# A nanobody against the B5 domain of phenylalanine–tRNA ligase

The starting design is a 124-residue nanobody that rests its framework and CDR loops against strands and loops of its target, the B5 domain of the phenylalanine–tRNA ligase beta subunit from Trichormus variabilis. Every structure and binding effect described here is a computational prediction, not a measurement.

Target sequence: TWSRSIFLRLDRVNEVLGPINVGETGELEAKDVERTLTALGCELTPAGEGTWNVSVPPYRYRDLEREIDLIEEVARLYGYDNFCD

Starting design: EVQLLESGGGEVQPGGSLRLSCAASGFTLSSNYLSWYRQAPGKQREWVSTIDGGGTIQYAESVKGRFTISRDNAKNTLYLQMSSLRAEDTAVYYCARLGDSYSPDGPYYNGMVWGQGTLVTVKP

In silico complex, binder last:
Amino acid sequence: TWSRSIFLRLDRVNEVLGPINVGETGELEAKDVERTLTALGCELTPAGEGTWNVSVPPYRYRDLEREIDLIEEVARLYGYDNFCD
Amino acid sequence: EVQLLESGGGEVQPGGSLRLSCAASGFTLSSNYLSWYRQAPGKQREWVSTIDGGGTIQYAESVKGRFTISRDNAKNTLYLQMSSLRAEDTAVYYCARLGDSYSPDGPYYNGMVWGQGTLVTVKP
Repeated sequence: TWSRSIFLRLDRVNEVLGPINVGETGELEAKDVERTLTALGCELTPAGEGTWNVSVPPYRYRDLEREIDLIEEVARLYGYDNFCD
Repeated sequence: EVQLLESGGGEVQPGGSLRLSCAASGFTLSSNYLSWYRQAPGKQREWVSTIDGGGTIQYAESVKGRFTISRDNAKNTLYLQMSSLRAEDTAVYYCARLGDSYSPDGPYYNGMVWGQGTLVTVKP
């Protein structure tokens, strides 16, 4: 059965989104990525430290095609107000 | 048909070594992200090691320094060399090809491809 998966890296998430103004570390942690994308309906399989194979739900295939698309969804679901300027 | 077939599992004493093999058919290993996972009875499947398309390797902290992932492109086979084995390494070991929208074989895979698993038992 055909399905879409996207390789996602935590360090790329933080590189793209920049620092957050909440929490102790000032950056997103693996649990934040897992929480947000799981809530979106994605299935995350660890593929390395801070790295996942992300299975995209079929109704999102048209707009979740690349790693950057997942990163944007993490930001949206985490909440844009939580990021520094 | 894309398939992965693990072998090389067995019973070993603590401190021992085993080499697991994962023969691939239906695709070429050389450009794919390839991983080993393991699942102990009653536990969730856990990631062990990944070798990416460019040959960059990562290991779970629990196996770092003891396990070595490698591939032989001529034989289309992925390996996991395990040494200094411990009781907690007892599990069914699975190899996997990770899904990717931009794989060398086309823009879409049929998701992750799993092998059937091979049992490793470390006994006192």

Numbering runs sequentially along each chain, without an antibody scheme. The binder's framework residues Tyr37 and Trp47 cover the target strand from Thr45 to Gly48, while Thr50 and Gln58 in CDR2 hydrogen-bond to the target backbone at Ala47 and Glu49. In CDR1, Tyr33 leans on target Phe7. In CDR3, Leu98 meets target Ala47, the Gly99 backbone bonds to target Asn53, Tyr108 lies against target Arg4, and Met112 spans target Thr45 and Asn53.

Each round makes substitutions in the parent sequence, the best binder so far.

## Round 1

Do Gly99→Leu and Tyr108→Ile push affinity up or down?

Far down, by prediction, so the parent stays. The variant cannot be placed reliably on the target. Both CDR3 positions make contacts in the parent, so leucine may disturb the backbone bond to target Asn53, or isoleucine may poorly replace the ring against target Arg4.

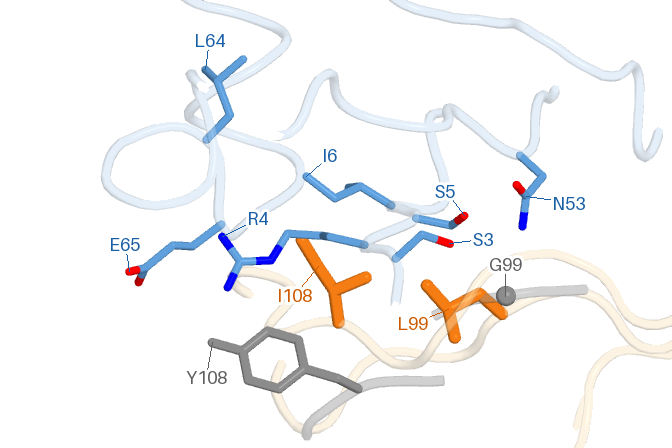
Gly99→Leu and Tyr108→Ile near target Arg4 and Asn53, with old side chains gray, new ones orange and target residues blue. Dashes in these pictures mark polar contacts in a single prediction; the text goes by what most predictions agree on, which may be fewer bonds.

## Round 2

What is the expected effect of Leu98→Pro, Ser101→Tyr and Tyr102→Asp?

They are expected to diminish binding greatly and are dropped. In the parent, Leu98 contacts target Ala47, Ser101 grazes target Ile6, and Tyr102 has no lasting partner. No dependable pose emerges afterward. Proline restricts the backbone and might distort the base of CDR3.

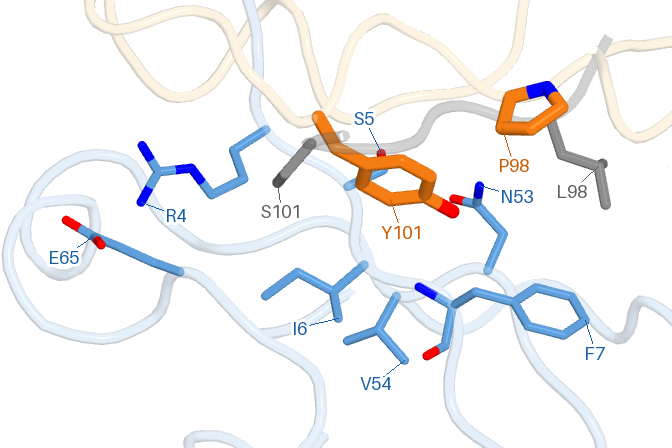
Leu98→Pro and Ser101→Tyr near target Ile6, Phe7 and Asn53.

## Round 3

True or false: the variant with Asp52→Val and Met112→Thr binds less tightly than the parent sequence.

False; it is predicted to bind far more tightly and becomes the parent. In CDR2, valine reaches target Phe7, where aspartate makes no steady contact. In CDR3, threonine trades methionine's packing for hydrogen bonds to target Ser5 and Asn53. The pose shifts, bringing binder Leu98 against Asn53 too. Either match could help: nonpolar to aromatic, or hydroxyl to polar.

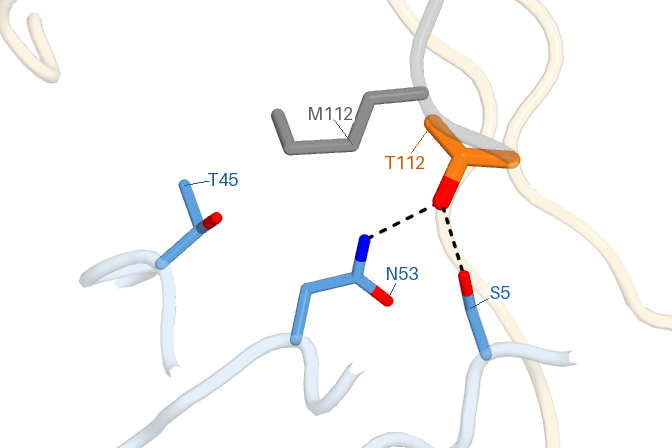
Met112→Thr with target Ser5, Thr45 and Asn53.

## Round 4

Do Pro104→Asp and Tyr109→Val weaken or strengthen binding?

They sharply weaken predicted binding and are discarded. In the parent's CDR3, Pro104 has no regular partner and Tyr109 only brushes target Trp2. These sparse contacts do not explain why the variant lacks a convincing pose.

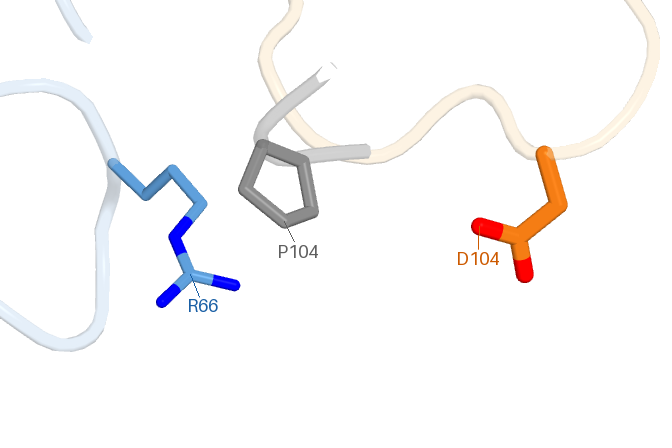
Pro104→Asp with target Arg66.

## Round 5

At your best estimate, do Gly99→Asp, Asp100→Gly and Tyr102→Phe strengthen, weaken or preserve binding?

They weaken it greatly, by the computed estimate, and the parent stands. The variant's placement is uncertain. Binder Asp100 and Tyr102 only skim target Ser5 and Arg66 beforehand, whereas Gly99 bonds to target Asn53. As in round 1, a side chain at 99 may upset that backbone geometry.

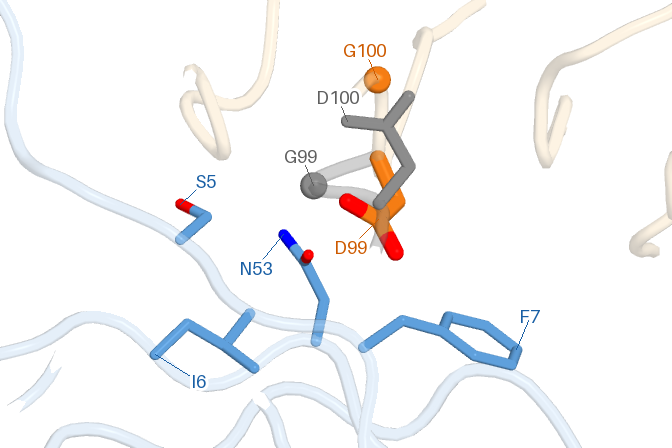
Gly99→Asp and Asp100→Gly near target Ser5, Phe7 and Asn53.

## Round 6

In your opinion, does affinity go up or down with Val52→Ser, Ser101→Tyr and Tyr108→Arg?

Predicted affinity goes far down, so none is kept. No new side chain holds a contact, and valine's packing against target Phe7 disappears. The binder shifts, losing the bond from its Gly99 to target Asn53, while its Thr112 now bonds to target Ser5 backbone to backbone. Small, polar serine probably suits Phe7 less well.

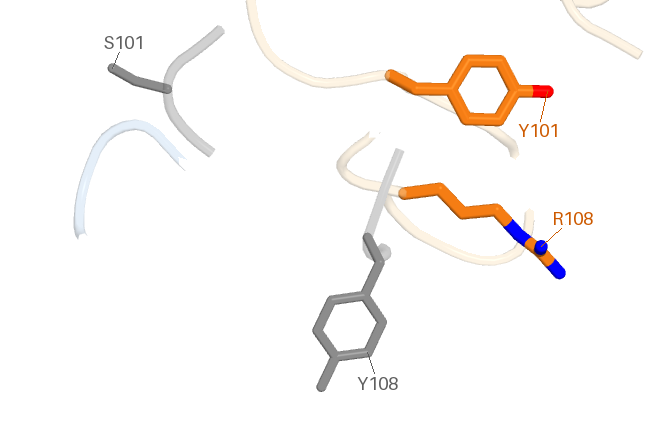
Ser101→Tyr and Tyr108→Arg, with the old binder laid onto the new pose.

## Round 7

Briefly, how should Tyr33→Leu and Ser101→Phe affect binding?

They are expected to diminish it severely, leaving the parent unchanged. Beforehand, binder Tyr33 rests on target Phe7, and Ser101 lightly touches target Phe7 and Glu67. The new shapes may fit poorly around that ring, but no trustworthy pose is available to show it.

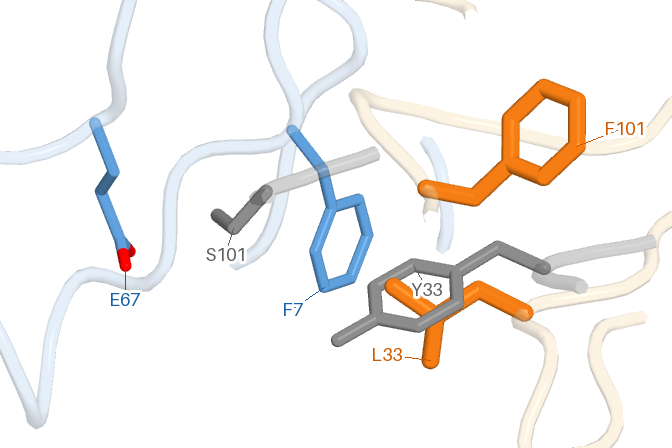
Tyr33→Leu and Ser101→Phe with target Phe7 and Glu67.

## Round 8

True or false: Val52→Asp, Ser103→Gly and Gly106→Asp give looser binding than the parent sequence.

True, much looser in the prediction, and they are set aside. Restoring aspartate at 52 removes the contact with target Phe7, and neither new CDR3 residue engages the target. The pose moves, and binder Gly99 lets go of target Asn53. With round 6, this suggests that position 52 prefers a nonpolar side chain.

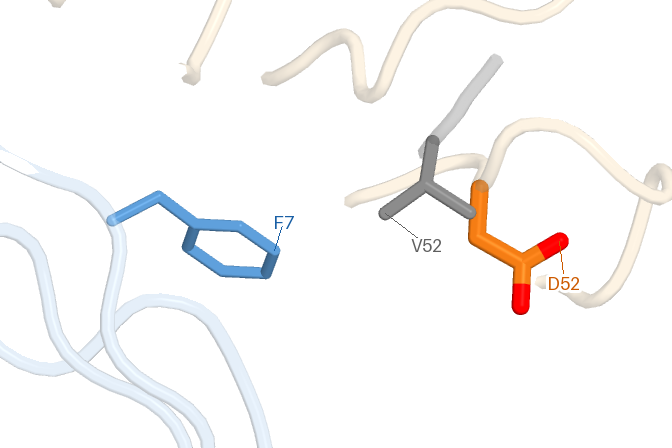
Val52→Asp with target Phe7.

## Round 9

Is binding weakened or strengthened by Tyr33→Asp, Ser101→Lys and Gly111→Asn?

It is greatly weakened, as modelled, so the parent remains. No pose is reliable. Charged aspartate is probably a poor replacement for a ring against target Phe7, which binder Ser101 also grazes. Asparagine might crowd target Trp2, Ser3 and Ser5, which the binder's Gly111 only just reaches.

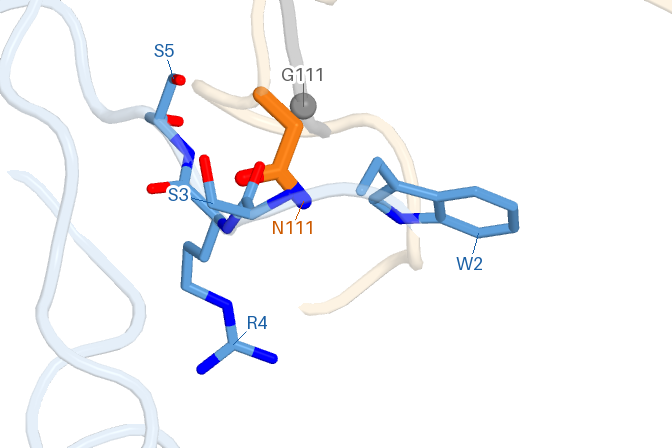
Gly111→Asn near target Trp2, Ser3, Arg4 and Ser5.

## Round 10

Would you estimate that Tyr33→Pro, Gly53→Pro and Ser103→Gly strengthen, weaken or preserve binding?

They strengthen it, by this prediction, and all carry forward. Binder Pro33 keeps the contact with target Phe7, so that contact needs no aromatic ring. Position 53 still has no partner, and 103 still skims target Arg66. Binder Pro107 newly meets target Trp2. The prolines may stiffen their loops helpfully, though no substitution is tested alone.

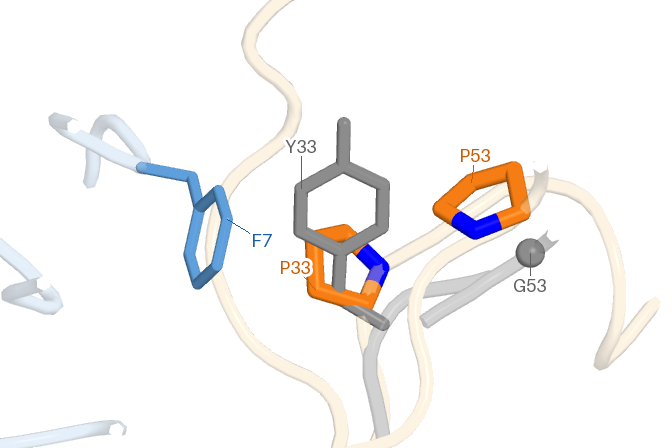
Tyr33→Pro and Gly53→Pro with target Phe7.

## Round 11

Which way do Thr50→Ile and Tyr108→Leu push affinity?

Steeply down, as computed, and neither is retained. Isoleucine touches target Phe7 and Ala47 but lacks threonine's hydrogen bond to the Ala47 backbone. Leucine loses tyrosine's faint contact with target Trp2. As the pose shifts, bonds from binder Trp47 to target Ala47 and binder Gln58 to target Thr51 also vanish. The threonine hydroxyl may help align this edge.

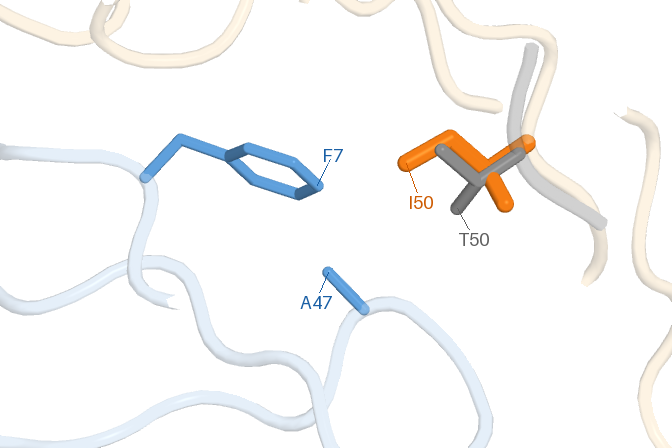
Thr50→Ile with target Phe7 and Ala47.

## Round 12

What effect would you expect from Pro33→Tyr, Ser101→Tyr and Asp105→Gly?

Binding is expected to fall greatly, so the parent holds. Binder Tyr33 still meets target Phe7, and position 105 remains unengaged. Tyr101 gives up serine's hydrogen bond to the Phe7 backbone and finds no replacement, while binder Pro107 leaves target Trp2. These losses may outweigh a new backbone bond between binder Asp100 and target Ser5.

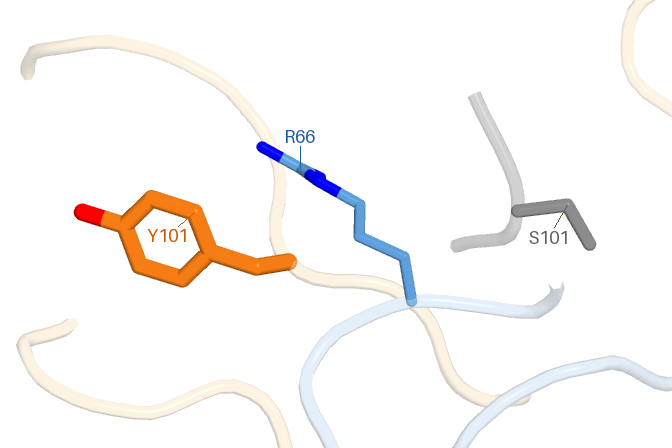
Ser101→Tyr with target Arg66.

## Round 13

True or false: with Gly99→Ala, Pro104→Glu and Asn110→Phe, the binder holds less tightly than its parent.

True; predicted binding is far weaker, and the variant is dropped. Backbone hydrogen bonds from binder Gly99 to target Asn53 and binder Asn110 to target Ser5 give way to glancing contacts. Position 104 stays unengaged. Even a methyl group may be too much at 99, although the change at 110 could equally be responsible.

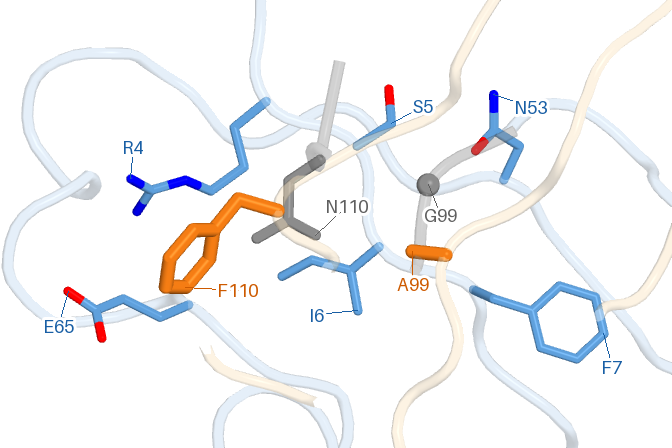
Gly99→Ala and Asn110→Phe with target Ser5, Phe7 and Asn53.

## Round 14

Do Ser101→Tyr, Tyr102→Asp and Pro104→Asp weaken or strengthen binding?

They strengthen modelled binding and enter the parent sequence. Binder Tyr101 exchanges serine's hydrogen bond for packing against target Phe7 and Arg9. Asp102 gives up tyrosine's bond to Arg9 for a salt bridge with target Arg66, despite lying against the like-charged target Glu67. Asp104 has no steady partner.

Binder Pro107 leaves target Trp2, but Asp100 gains its own bridge to Arg66 and backbone bonds to target Ser5 and Phe7. Each of these substitutions appears in an earlier losing variant, so their value probably depends on the surrounding sequence.

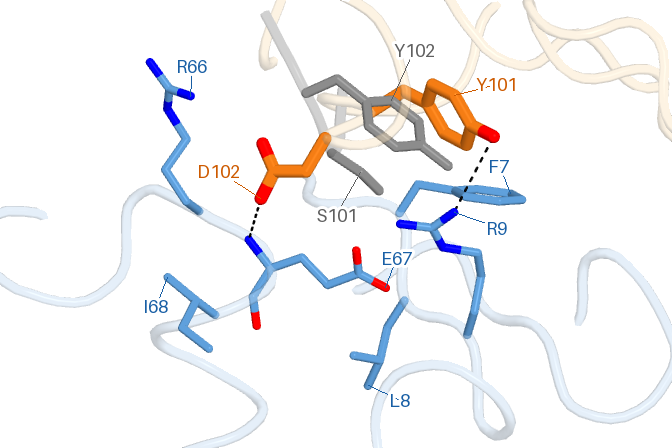
Ser101→Tyr and Tyr102→Asp with target Phe7, Arg9, Arg66 and Glu67.

## Round 15

What is your estimate for Gln58→Lys, Gly99→Lys and Asp102→Gln: stronger, weaker or preserved binding?

Much weaker, by prediction, and the parent is kept. Binder Lys58 loses glutamine's hydrogen bonds to target Glu49 and Thr51. In a shifted pose, the backbone at 99 bonds to target Arg9 instead of Asn53, and neutral Gln102 rests on target Ile6 without the Arg66 salt bridge. Framework packing against target Thr45 and Pro46 also goes, suggesting widespread disruption.

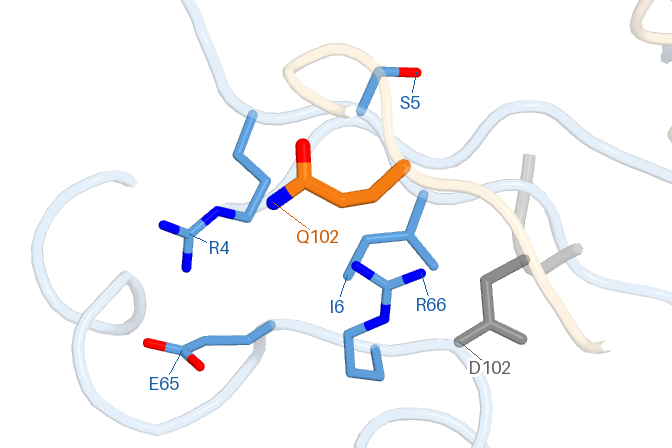
Asp102→Gln with target Ile6, Glu65 and Arg66.

## Round 16

Would you say Leu98→Ile and Asp100→Phe move affinity up or down?

Down, in the prediction, so both are discarded. Binder Ile98 keeps leucine's contacts with target Phe7 and Asn53. Phe100 retains the backbone bonds and still lies against target Arg66, but cannot form a salt bridge. The missing charge plausibly contributes, as may lost packing between binder Thr50 and target Phe7.

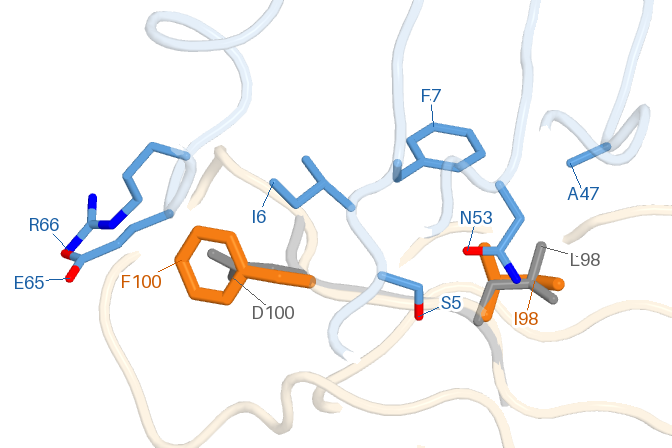
Leu98→Ile and Asp100→Phe with target Phe7, Asn53 and Arg66.

## Round 17

In short, what should Pro33→Tyr, Leu34→Met and Tyr108→Glu do to binding?

They are expected to diminish it greatly and are not adopted. Binder Tyr33 keeps touching target Phe7, and position 34 stays out of contact. Glu108 loses tyrosine's packing against target Arg66 despite its complementary charge. The binder shifts, bringing its Tyr109 onto Arg66 but pulling its Thr50 and Val52 off Phe7. The larger residue at 33 may displace them.

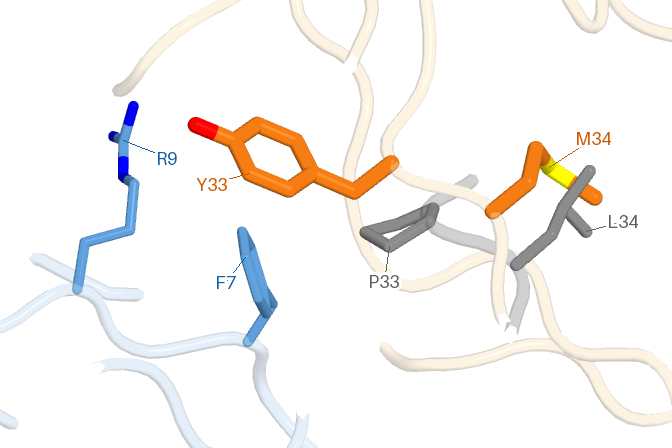
Pro33→Tyr and Leu34→Met with target Phe7 and Arg9.

## What this target wants from a binder

The best design comes from round 14 and also carries the substitutions of rounds 3 and 10. It has a confidently modelled interface and is predicted to bind far better than the start.

Final sequence: EVQLLESGGGEVQPGGSLRLSCAASGFTLSSNPLSWYRQAPGKQREWVSTIVPGGTIQYAESVKGRFTISRDNAKNTLYLQMSSLRAEDTAVYYCARLGDYDGDDGPYYNGTVWGQGTLVTVKP

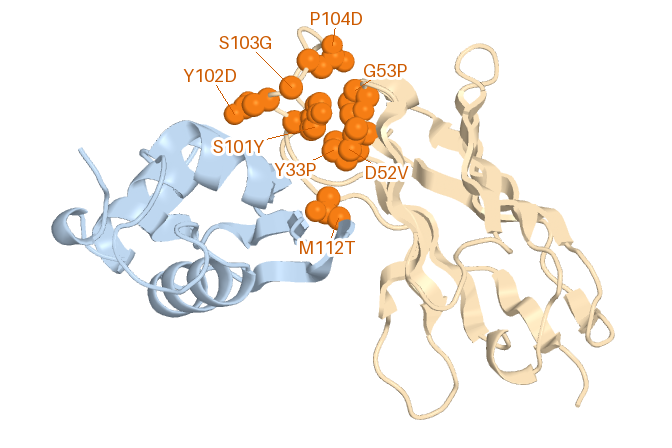
The final complex, with the target pale blue, the binder pale orange and side chains that differ from the start as orange spheres.

The predictions favor surrounding target Phe7 with nonpolar surface, supplied by compact Pro33, Thr50 and Val52 along with Leu98 and Tyr101. Along the target stretch from Thr45 to Thr51, they favor the binder's aromatic Tyr37 and Trp47 and hydrogen-bonding Thr50 and Gln58.

In CDR3, they favor glycine at 99 and a small polar residue at 112 facing target Asn53, with backbone pairing from 100 and 110 to target Ser5. Around target Arg66, they favor acidic side chains at 100 and 102 and tyrosine at 108.

They disfavor a side chain at binder position 99, polar residues at 52, and loss of the hydroxyl at 50 or the charges facing Arg66. Because every round changes several residues, each preference remains an inference.